Engineer: The target is a bacterial DUF2442 domain-containing protein: MTIDYSIKVTRCEPMPGYKLKVTCSDGATGIFDMSQYVDRGMFRPLKDPQTFDRVRLAFGVPSWPGDIDIAAERVRSDMQII

The starting binder is an antibody Fv: VH: QVQLVQSGAEVKKPGSSVKVSCRASGGSINDHIVSWVRQAPGQGLEWMGGILPVFGTIHYAQKFQGRVTITADASTSTAYMELSSLRSEDTAVYYCARQGDYVVKTPGSDDNYFAYWGQGTLVTVSS VL: AIRMTQSPSSVSASVGDRVTITCRASQSVGLVLAWYQQKPGKAPKLLIYSASTLASGVPSRFSGSGSGTDFTLTISSLQPEDFATYYCQQAYDTPWTFGPGTKVDIK

Here is the predicted structure of the unmutated complex.
């Protein structure tokens, strides 16, 4: 499936195990697993579950304290559709 | 219940600036997007910009870029919109609006739709 | 910016009539579309979000449908309190934009 680079996240809910339940602008709903991300680079602060749980959508982009965000296209491309 | 209360009507001259306030009661604005939407007399609705105060993220509509400044003060639960270099076509009712409640396990609480609106502030620009 | 259009610009209808208002976006907005009701002198009120989900407290005679570029708001049986102007709004991409509005007058 080719993901449109203009995709947005429209709903975002943190779940246990470094997962996000998301809905995207094309109506797709899925589970995005960030466990591989929290051990590296800029995402390491998200290892703290209290920090991970502070996710908010900043104009369609999942974002956390500390100028941490993840591209909506990455989320849409990699999520497990439900 | 969240209520948004805006500052009172203003009469301004061309070339001046106006700053409209929007105070939330019954809740905080820190972790919700607050937007400013205006409506000229007899006209439709026009989004000017919005702020997510907790991250300091601000988007402006390109039409207002350079003339509008949107800020927030979390300690007073108040958002502000300042519009400079006023013209007669800026005569409008200015609304603040806050997105619906975020991340309650309720599917209807979306962050991009305006669930709460202030009462509006009439700004009249006349020479 | 994504341009929104609405049709018709106005309609006069009788109590009990079915009223349909359409909204078109200049590019796909997926399901990220809301409908608002505005009465004279009042702030807009959210009716429908995510194209088809009724906001809390909104009567069931209101319904929304559509996806992509074409959306519809339907009032199944018009009531006297439904005299208002109705706006669609995309919240897919900033600047978030509204349609020009549809005025519904009750005969």
């Amino acid at each position: 499936m080719t993901i449109d680079y203009s995709i947005k996240v429209t709903r975002c809910e943190p779940m246990p195990g470094y997962k996000l339940k998301v809905t995207c602008s094309d109506g797709a709903t899925g589970i995005f697993d960030m466990s591989q991300y929290v051990d590296r680079g800029m995402f390491r602060p998200l290892k703290d579950p209290q920090t991970f749980d502070r996710v908010r959508l900043a104009f369609g982009v999942p974002s956390w304290p500390g100028d941490i965000d993840i591209a909506a296209e990455r989320v849409r491309s990699d999520m497990q559709i439900i | 219940q969240v209520q948004l209360v805006q500052s009172g009507a203003e009469v301004k001259k061309p070339g001046s600036s106006v700053k409209v306030s929007c105070r939330a009661s019954g809740g905080s604005i820190n972790d919700h997007i607050v937007s400013w939407v205006r409506q000229a007399p007899g006209q439709g609705l026009e989004w000017m910009g919005g702020i997510l105060p907790v991250f300091g993220t601000i988007h402006y509509a390109q039409k207002f870029q350079g003339r509008v400044t949107i800020t927030a003060d979390a300690s007073t639960s108040t958002a502000y919109m300042e519009l400079s270099s006023l013209r007669s076509e800026d005569t409008a009712v200015y609304y603040c609006a806050r997105q619906g409640d975020y991340v309650v396990k309720t599917p209807g609480s979306d962050d991009n739709y305006f669930a709460y609106w202030g009462q509006g502030t009439l700004v009249t620009v006349s020479s | 910016a994504i341009r929104m259009t609405q049709s018709p610009s106005s309609v006069s209808a009788s109590v009990g009539d079915r009223v349909t208002i359409t909204c078109r976006a200049s590019q796909s907005v997926g399901l990220v579309l809301a409908w608002y009701q505005q009465k004279p002198g009042k702030a807009p009120k959210l009716l429908i979000y995510s194209a088809s989900t009724l906001a809390s407290g909104v009567p069931s005679r209101f319904s929304g449908s559509g996806s992509g570029t074409d959306f519809t708001l339907t009032i199944s049986s018009l009531q006297p309190e439904d005299f208002a102007t109705y706006y669609c709004q995309q919240a897919y991409d900033t600047p978030w934009t509204f349609g020009p509005g549809t005025k519904v007058d009750i005969k």

What does the site look like?

Analyst: It spans strands and loops, mainly around Ser6 to Cys12, Ser25, and Val55 to Pro65. Heavy- and light-chain residues carry H: and L:, target residues have no prefix, and numbering is sequential along each chain. All structures and binding effects here are computed predictions, not experimental results.

Engineer: In CDR-L1, L:Val29 grazes Ser25. Give me a call on L:p.Val29Thr: keep, cut, or indifferent?

Analyst: Indifferent; predicted binding is flat. Threonine holds no steady contact, and L:Val32 loses Thr10, so both contacts seem dispensable.

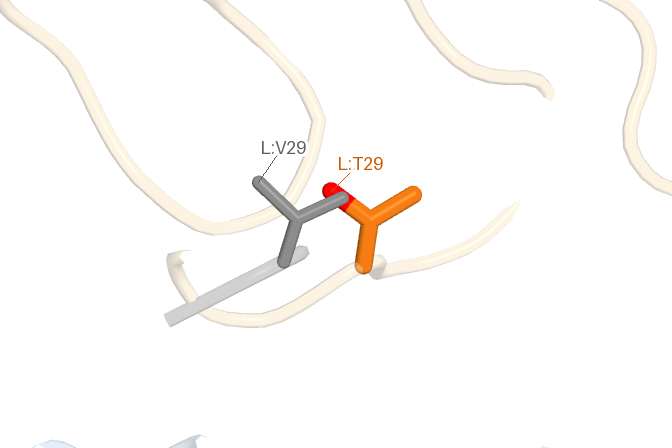
L:p.Val29Thr has no target residue close enough to draw; close-ups show old side chains in gray, new ones in orange and the target in blue. Each close-up shows one of several predicted models, with close polar atoms joined by dashes; the text follows the consensus of the predictions, so the two can differ.

Engineer: If L:p.Val29Ala were adopted at that same marginal spot, would it be worth keeping?

Analyst: Not especially; modelled binding barely changes. Alanine still brushes Ser25, while L:Tyr92 loses its packing on Lys8. This position apparently contributes little.

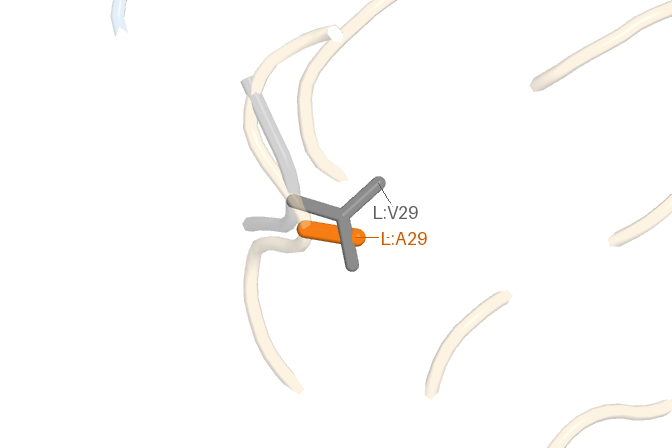
L:p.Val29Ala, with no target residue close enough to draw.

Engineer: H:Leu52 in CDR-H2 rests on Ala58. My colleague thinks H:p.Leu52Tyr binds more poorly than the working design. True?

Analyst: The prediction agrees with your colleague. No reliable pose emerges, so there are no contacts to read, but the ring may be too bulky here.

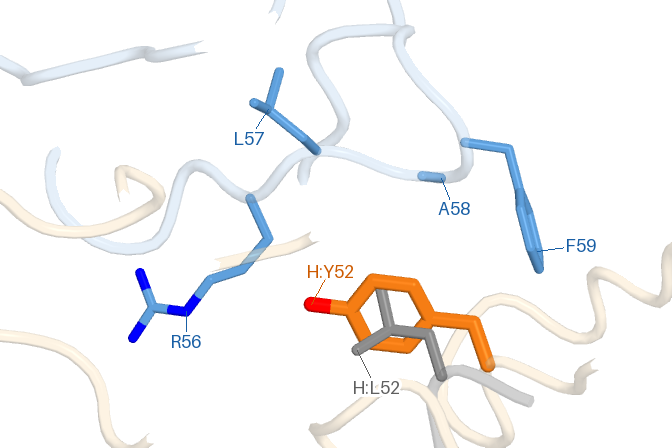
H:p.Leu52Tyr with Arg56, Leu57, Ala58 and Phe59.

Engineer: Framework residue L:Tyr49 just reaches Arg11. Suppose L:p.Tyr49Arg were introduced. What would happen?

Analyst: Little change in binding is expected. The arginine finds no lasting partner, and the original contact was probably too slight to matter.

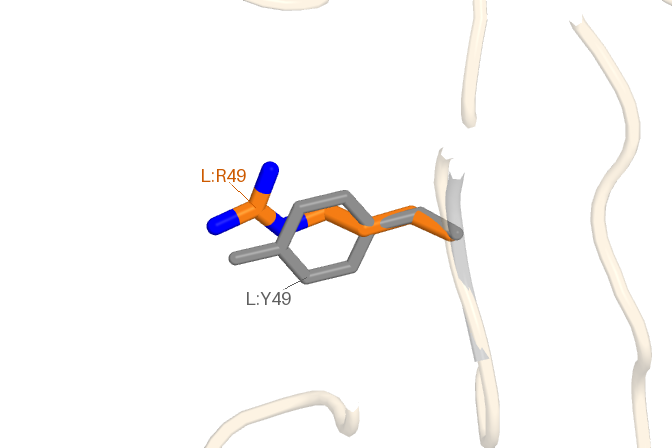
L:p.Tyr49Arg, with the old binder overlaid on the new pose and no target residue within drawing range.

Engineer: H:Asp110 in CDR-H3 lies against Arg11. Does H:p.Asp110Glu retain less affinity than the working design?

Analyst: No, predicted affinity is about the same. Glutamate keeps the charge but has no steady contact, suggesting this packing is optional.

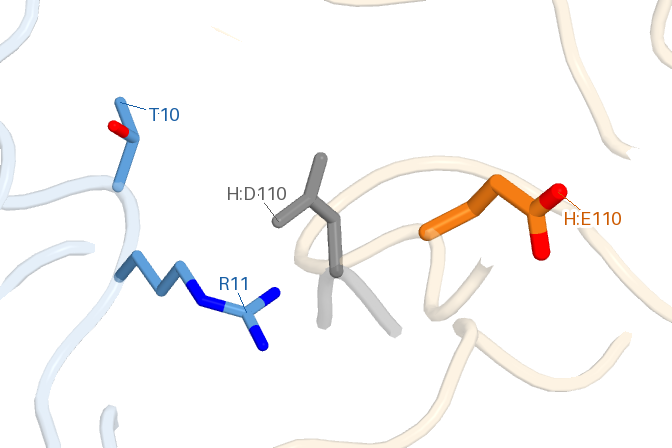
H:p.Asp110Glu with Thr10 and Arg11.

Engineer: H:Tyr102 in CDR-H3 hydrogen-bonds to the Cys12 and Val55 backbones and packs against Val55, Arg56 and Leu57. Does H:p.Tyr102Gln bind more tightly or more loosely?

Analyst: Neither; it is predicted to bind about as well. Glutamine gives up those contacts and lies against Arg11, which H:Asp110 releases. The contacts don't explain why so much loss costs so little.

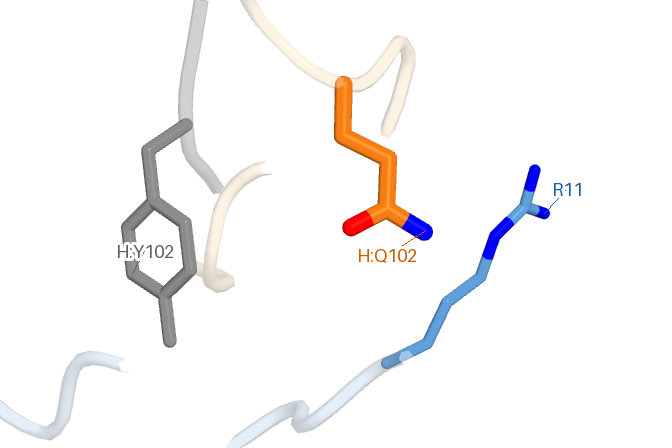
H:p.Tyr102Gln with Arg11, the old binder overlaid on the new pose.

Engineer: H:Gly50 in CDR-H2 skims Phe59. Your call on H:p.Gly50Asn?

Analyst: Cut; predicted binding worsens, and the complex has no trustworthy pose. Several binder residues surround Phe59, so an added polar side chain may crowd them.

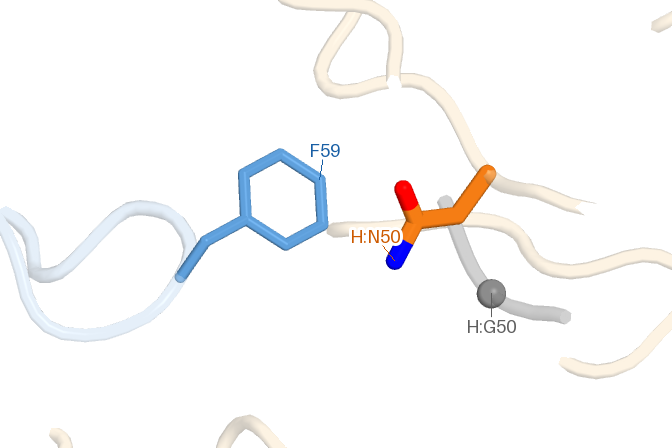
H:p.Gly50Asn with Phe59.

Engineer: L:Tyr92 in CDR-L3 hydrogen-bonds to Ser6, including its backbone, and packs on Ser6, Lys8 and Ser25. Would L:p.Tyr92Leu be worth keeping?

Analyst: Yes, predicted binding improves greatly, and this becomes the working design. Leucine packs against Tyr5 and Lys8, with a backbone hydrogen bond to Lys8. L:Ser28 also meets Tyr5, while L:Val32 loses Thr10. The smaller, nonpolar side chain plausibly lets this stretch of target settle more snugly.

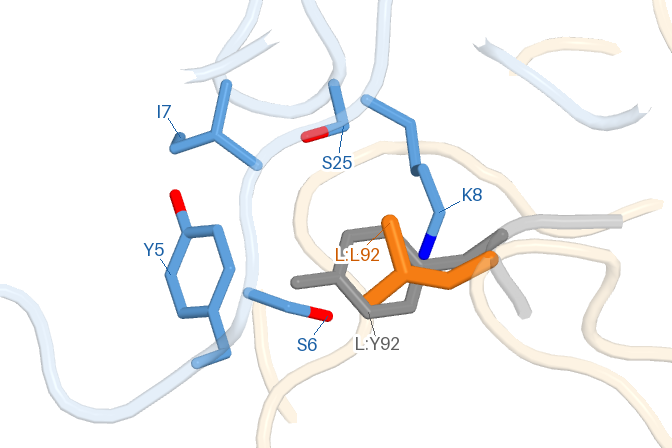
L:p.Tyr92Leu with Tyr5, Ser6, Ile7, Lys8 and Ser25.

Engineer: H:Lys105 in CDR-H3 has no steady target contact. Is my colleague right that H:p.Lys105Tyr binds more poorly?

Analyst: No, computed binding is comparable, so the working design stands. The ring only grazes Glu13, probably too lightly to help.

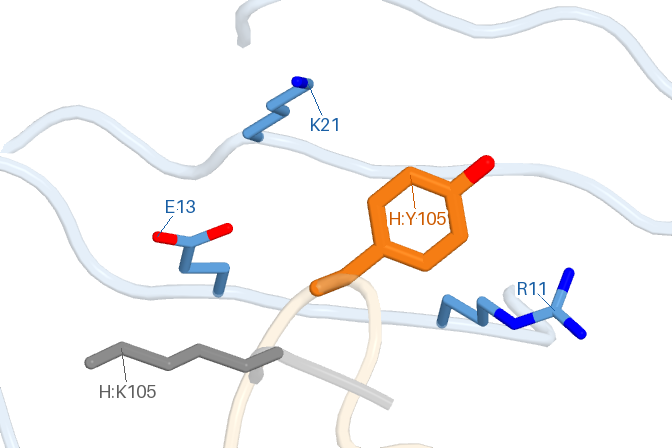
H:p.Lys105Tyr with Arg11, Glu13 and Lys21, the old binder overlaid on the new pose.

Engineer: H:Asp31 in CDR-H1 packs against Arg56 and forms a salt bridge with it. What would H:p.Asp31Trp do?

Analyst: It is predicted to weaken binding. Tryptophan still lies against Arg56 but cannot pair with its charge, which likely explains the loss.

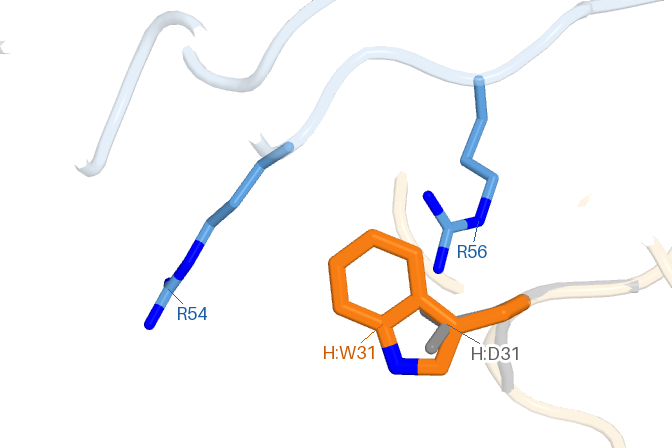
H:p.Asp31Trp with Arg54 and Arg56.

Engineer: H:Asp101 in CDR-H3 makes no lasting contact with the target. Does H:p.Asp101Thr retain less affinity?

Analyst: No, it is predicted to hold more, and the swap joins the working design. Threonine has no steady contact either, so direct interactions don't explain the gain. It may alter the loop's preferred shape.

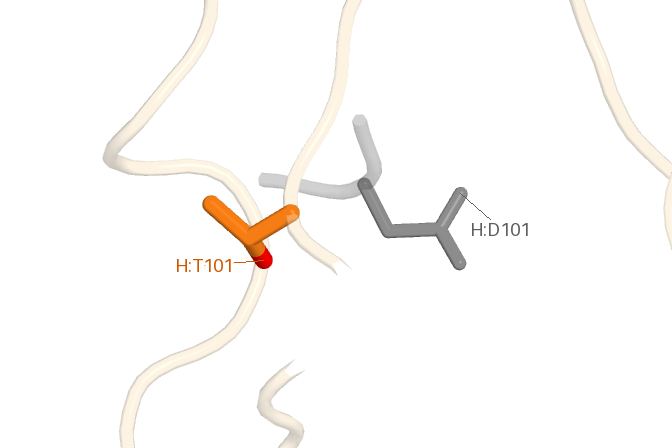
H:p.Asp101Thr, with the old binder overlaid on the new pose and no target residue near enough to draw.

Engineer: H:Lys105 still lacks a steady partner. On this working design, does H:p.Lys105Tyr bind more tightly or more loosely?

Analyst: More tightly, by prediction, so it is carried forward. Tyrosine now packs on Arg56, and H:Gly108 gains a backbone-to-backbone hydrogen bond with Cys12. An aromatic ring suits arginine's flat, charged end. Only H:p.Asp101Thr distinguishes this trial from the earlier one, so that swap may let the loop present the ring differently.

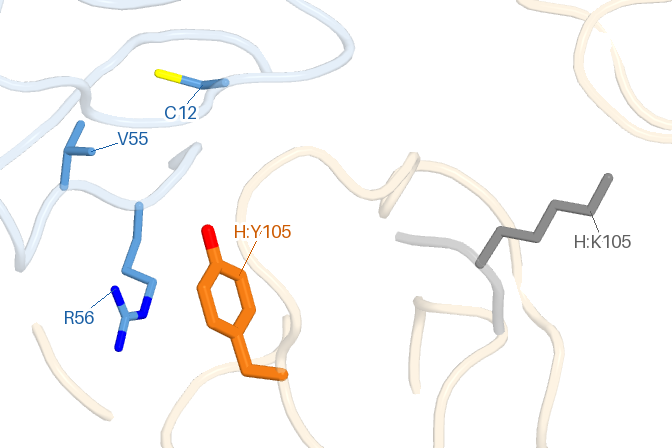
H:p.Lys105Tyr with Cys12, Val55 and Arg56, the old binder overlaid on the new pose.

Engineer: Back to H:Leu52, against Ala58. Keep, cut, or indifferent on H:p.Leu52Ile?

Analyst: Cut; predicted binding worsens sharply. Isoleucine still touches Ala58, but H:Thr57 loses Ala58, H:Gly108 loses its Cys12 bond, and H:Asp110 loses Arg11. Since tyrosine also fares worse, the spot seems to need leucine's particular shape, beyond mere hydrophobicity.

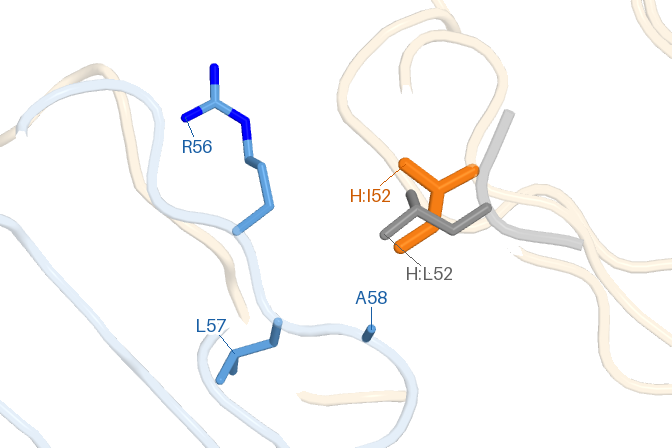
H:p.Leu52Ile with Arg56, Leu57 and Ala58.

Engineer: H:Ser109 in CDR-H3 lightly brushes Thr10 and Arg11. Would H:p.Ser109Arg be worth adopting?

Analyst: No, modelled binding declines. Arginine packs on Glu13 but sits near the like-charged Arg56, and the pose shifts. L:Leu31 gains Asp26, while H:Thr57 loses Ala58, H:Tyr105 loses Arg56, and the H:Gly108 bond to Cys12 breaks. Repulsion and bulk are plausible causes.

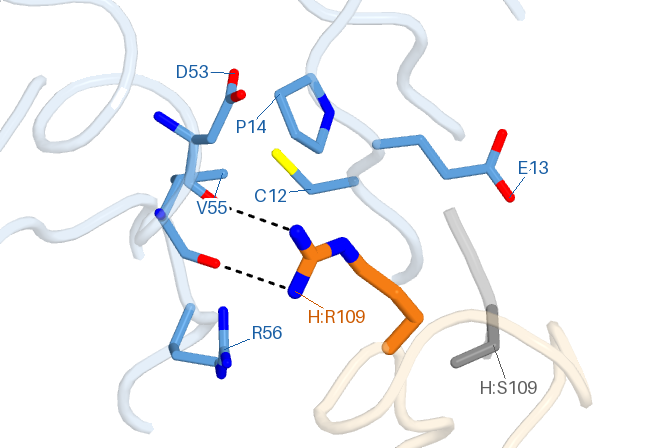
H:p.Ser109Arg with Glu13, Arg56 and nearby residues, the old binder overlaid on the new pose.

Engineer: L:Asp93 in CDR-L3 forms a salt bridge with Lys8. My colleague expects L:p.Asp93Thr to bind more poorly. Do you agree?

Analyst: No, predicted binding is comparable, and aspartate stays. Threonine only skims Ser6 and Lys8. Perhaps water competes for this charge pair, leaving it little net value.

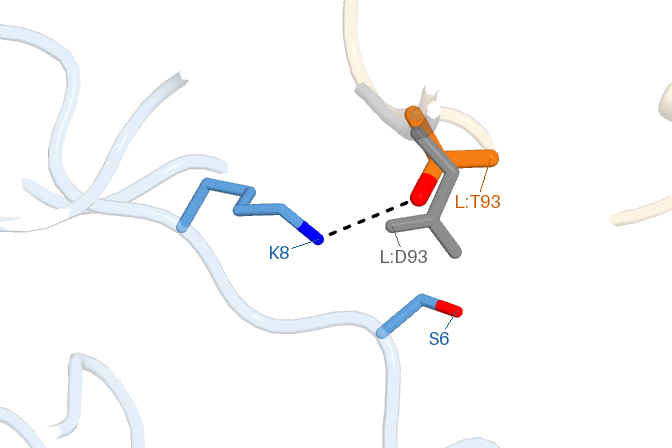
L:p.Asp93Thr with Ser6 and Lys8.

Engineer: L:Leu31 in CDR-L1 shares a backbone-to-backbone hydrogen bond with Ser25. Suppose we introduce L:p.Leu31Asn?

Analyst: Binding is expected to weaken. The backbone bond survives, so the contacts offer no explanation. Leucine may support the loop or shield that bond better than polar asparagine does.

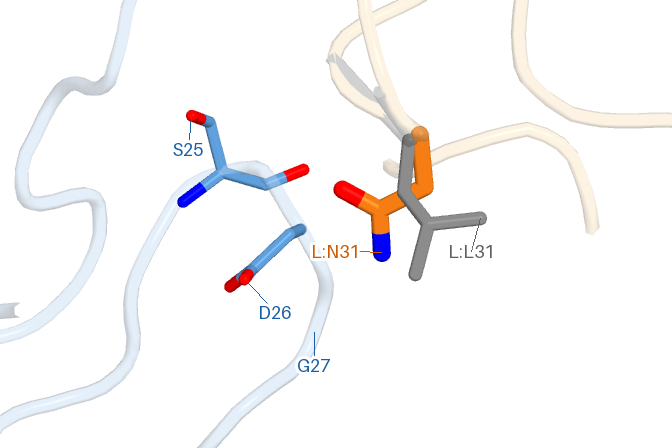
L:p.Leu31Asn with Ser25, Asp26 and Gly27.

Engineer: Which design comes out best overall?

Analyst: The one carrying L:p.Tyr92Leu + H:p.Asp101Thr + H:p.Lys105Tyr, predicted to bind far better than the start, with a confidently modelled interface: VH: QVQLVQSGAEVKKPGSSVKVSCRASGGSINDHIVSWVRQAPGQGLEWMGGILPVFGTIHYAQKFQGRVTITADASTSTAYMELSSLRSEDTAVYYCARQGTYVVYTPGSDDNYFAYWGQGTLVTVSS VL: AIRMTQSPSSVSASVGDRVTITCRASQSVGLVLAWYQQKPGKAPKLLIYSASTLASGVPSRFSGSGSGTDFTLTISSLQPEDFATYYCQQALDTPWTFGPGTKVDIK

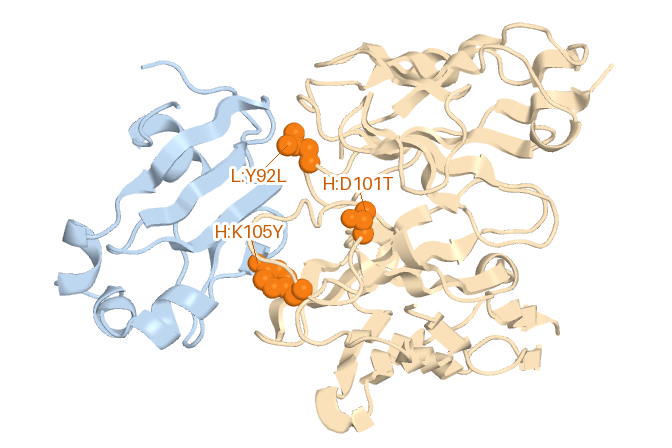
The final complex, with the target pale blue, the binder pale orange and the side chains changed from the start as orange spheres.

Engineer: So what does this target want from a binder?

Analyst: The predictions favor leucine at L:92, where it ends up against Ser6 and Lys8. Around Arg56, they favor an acid at H:31 and tyrosine at H:105, the latter helping only once H:101 is threonine. They also favor leucine at H:52 against Ala58, glycine at H:50 beside Phe59, and leucine at L:31. Backbone bonds join H:Gly108 to Cys12 and L:Leu31 to Ser25.

H:Phe55 covers Arg56 and Ser63 to Pro65, while H:Ile33, H:Thr57, H:His59, L:Thr94 and L:Trp96 surround Phe59, though no trial tests them. L:29, L:49, L:93, H:102 and H:110 tolerate the swaps tried.

The predictions argue against reshaping H:52, crowding H:50, removing the H:31 charge, making L:31 polar, or placing a bulky positive side chain at H:109 near Arg56.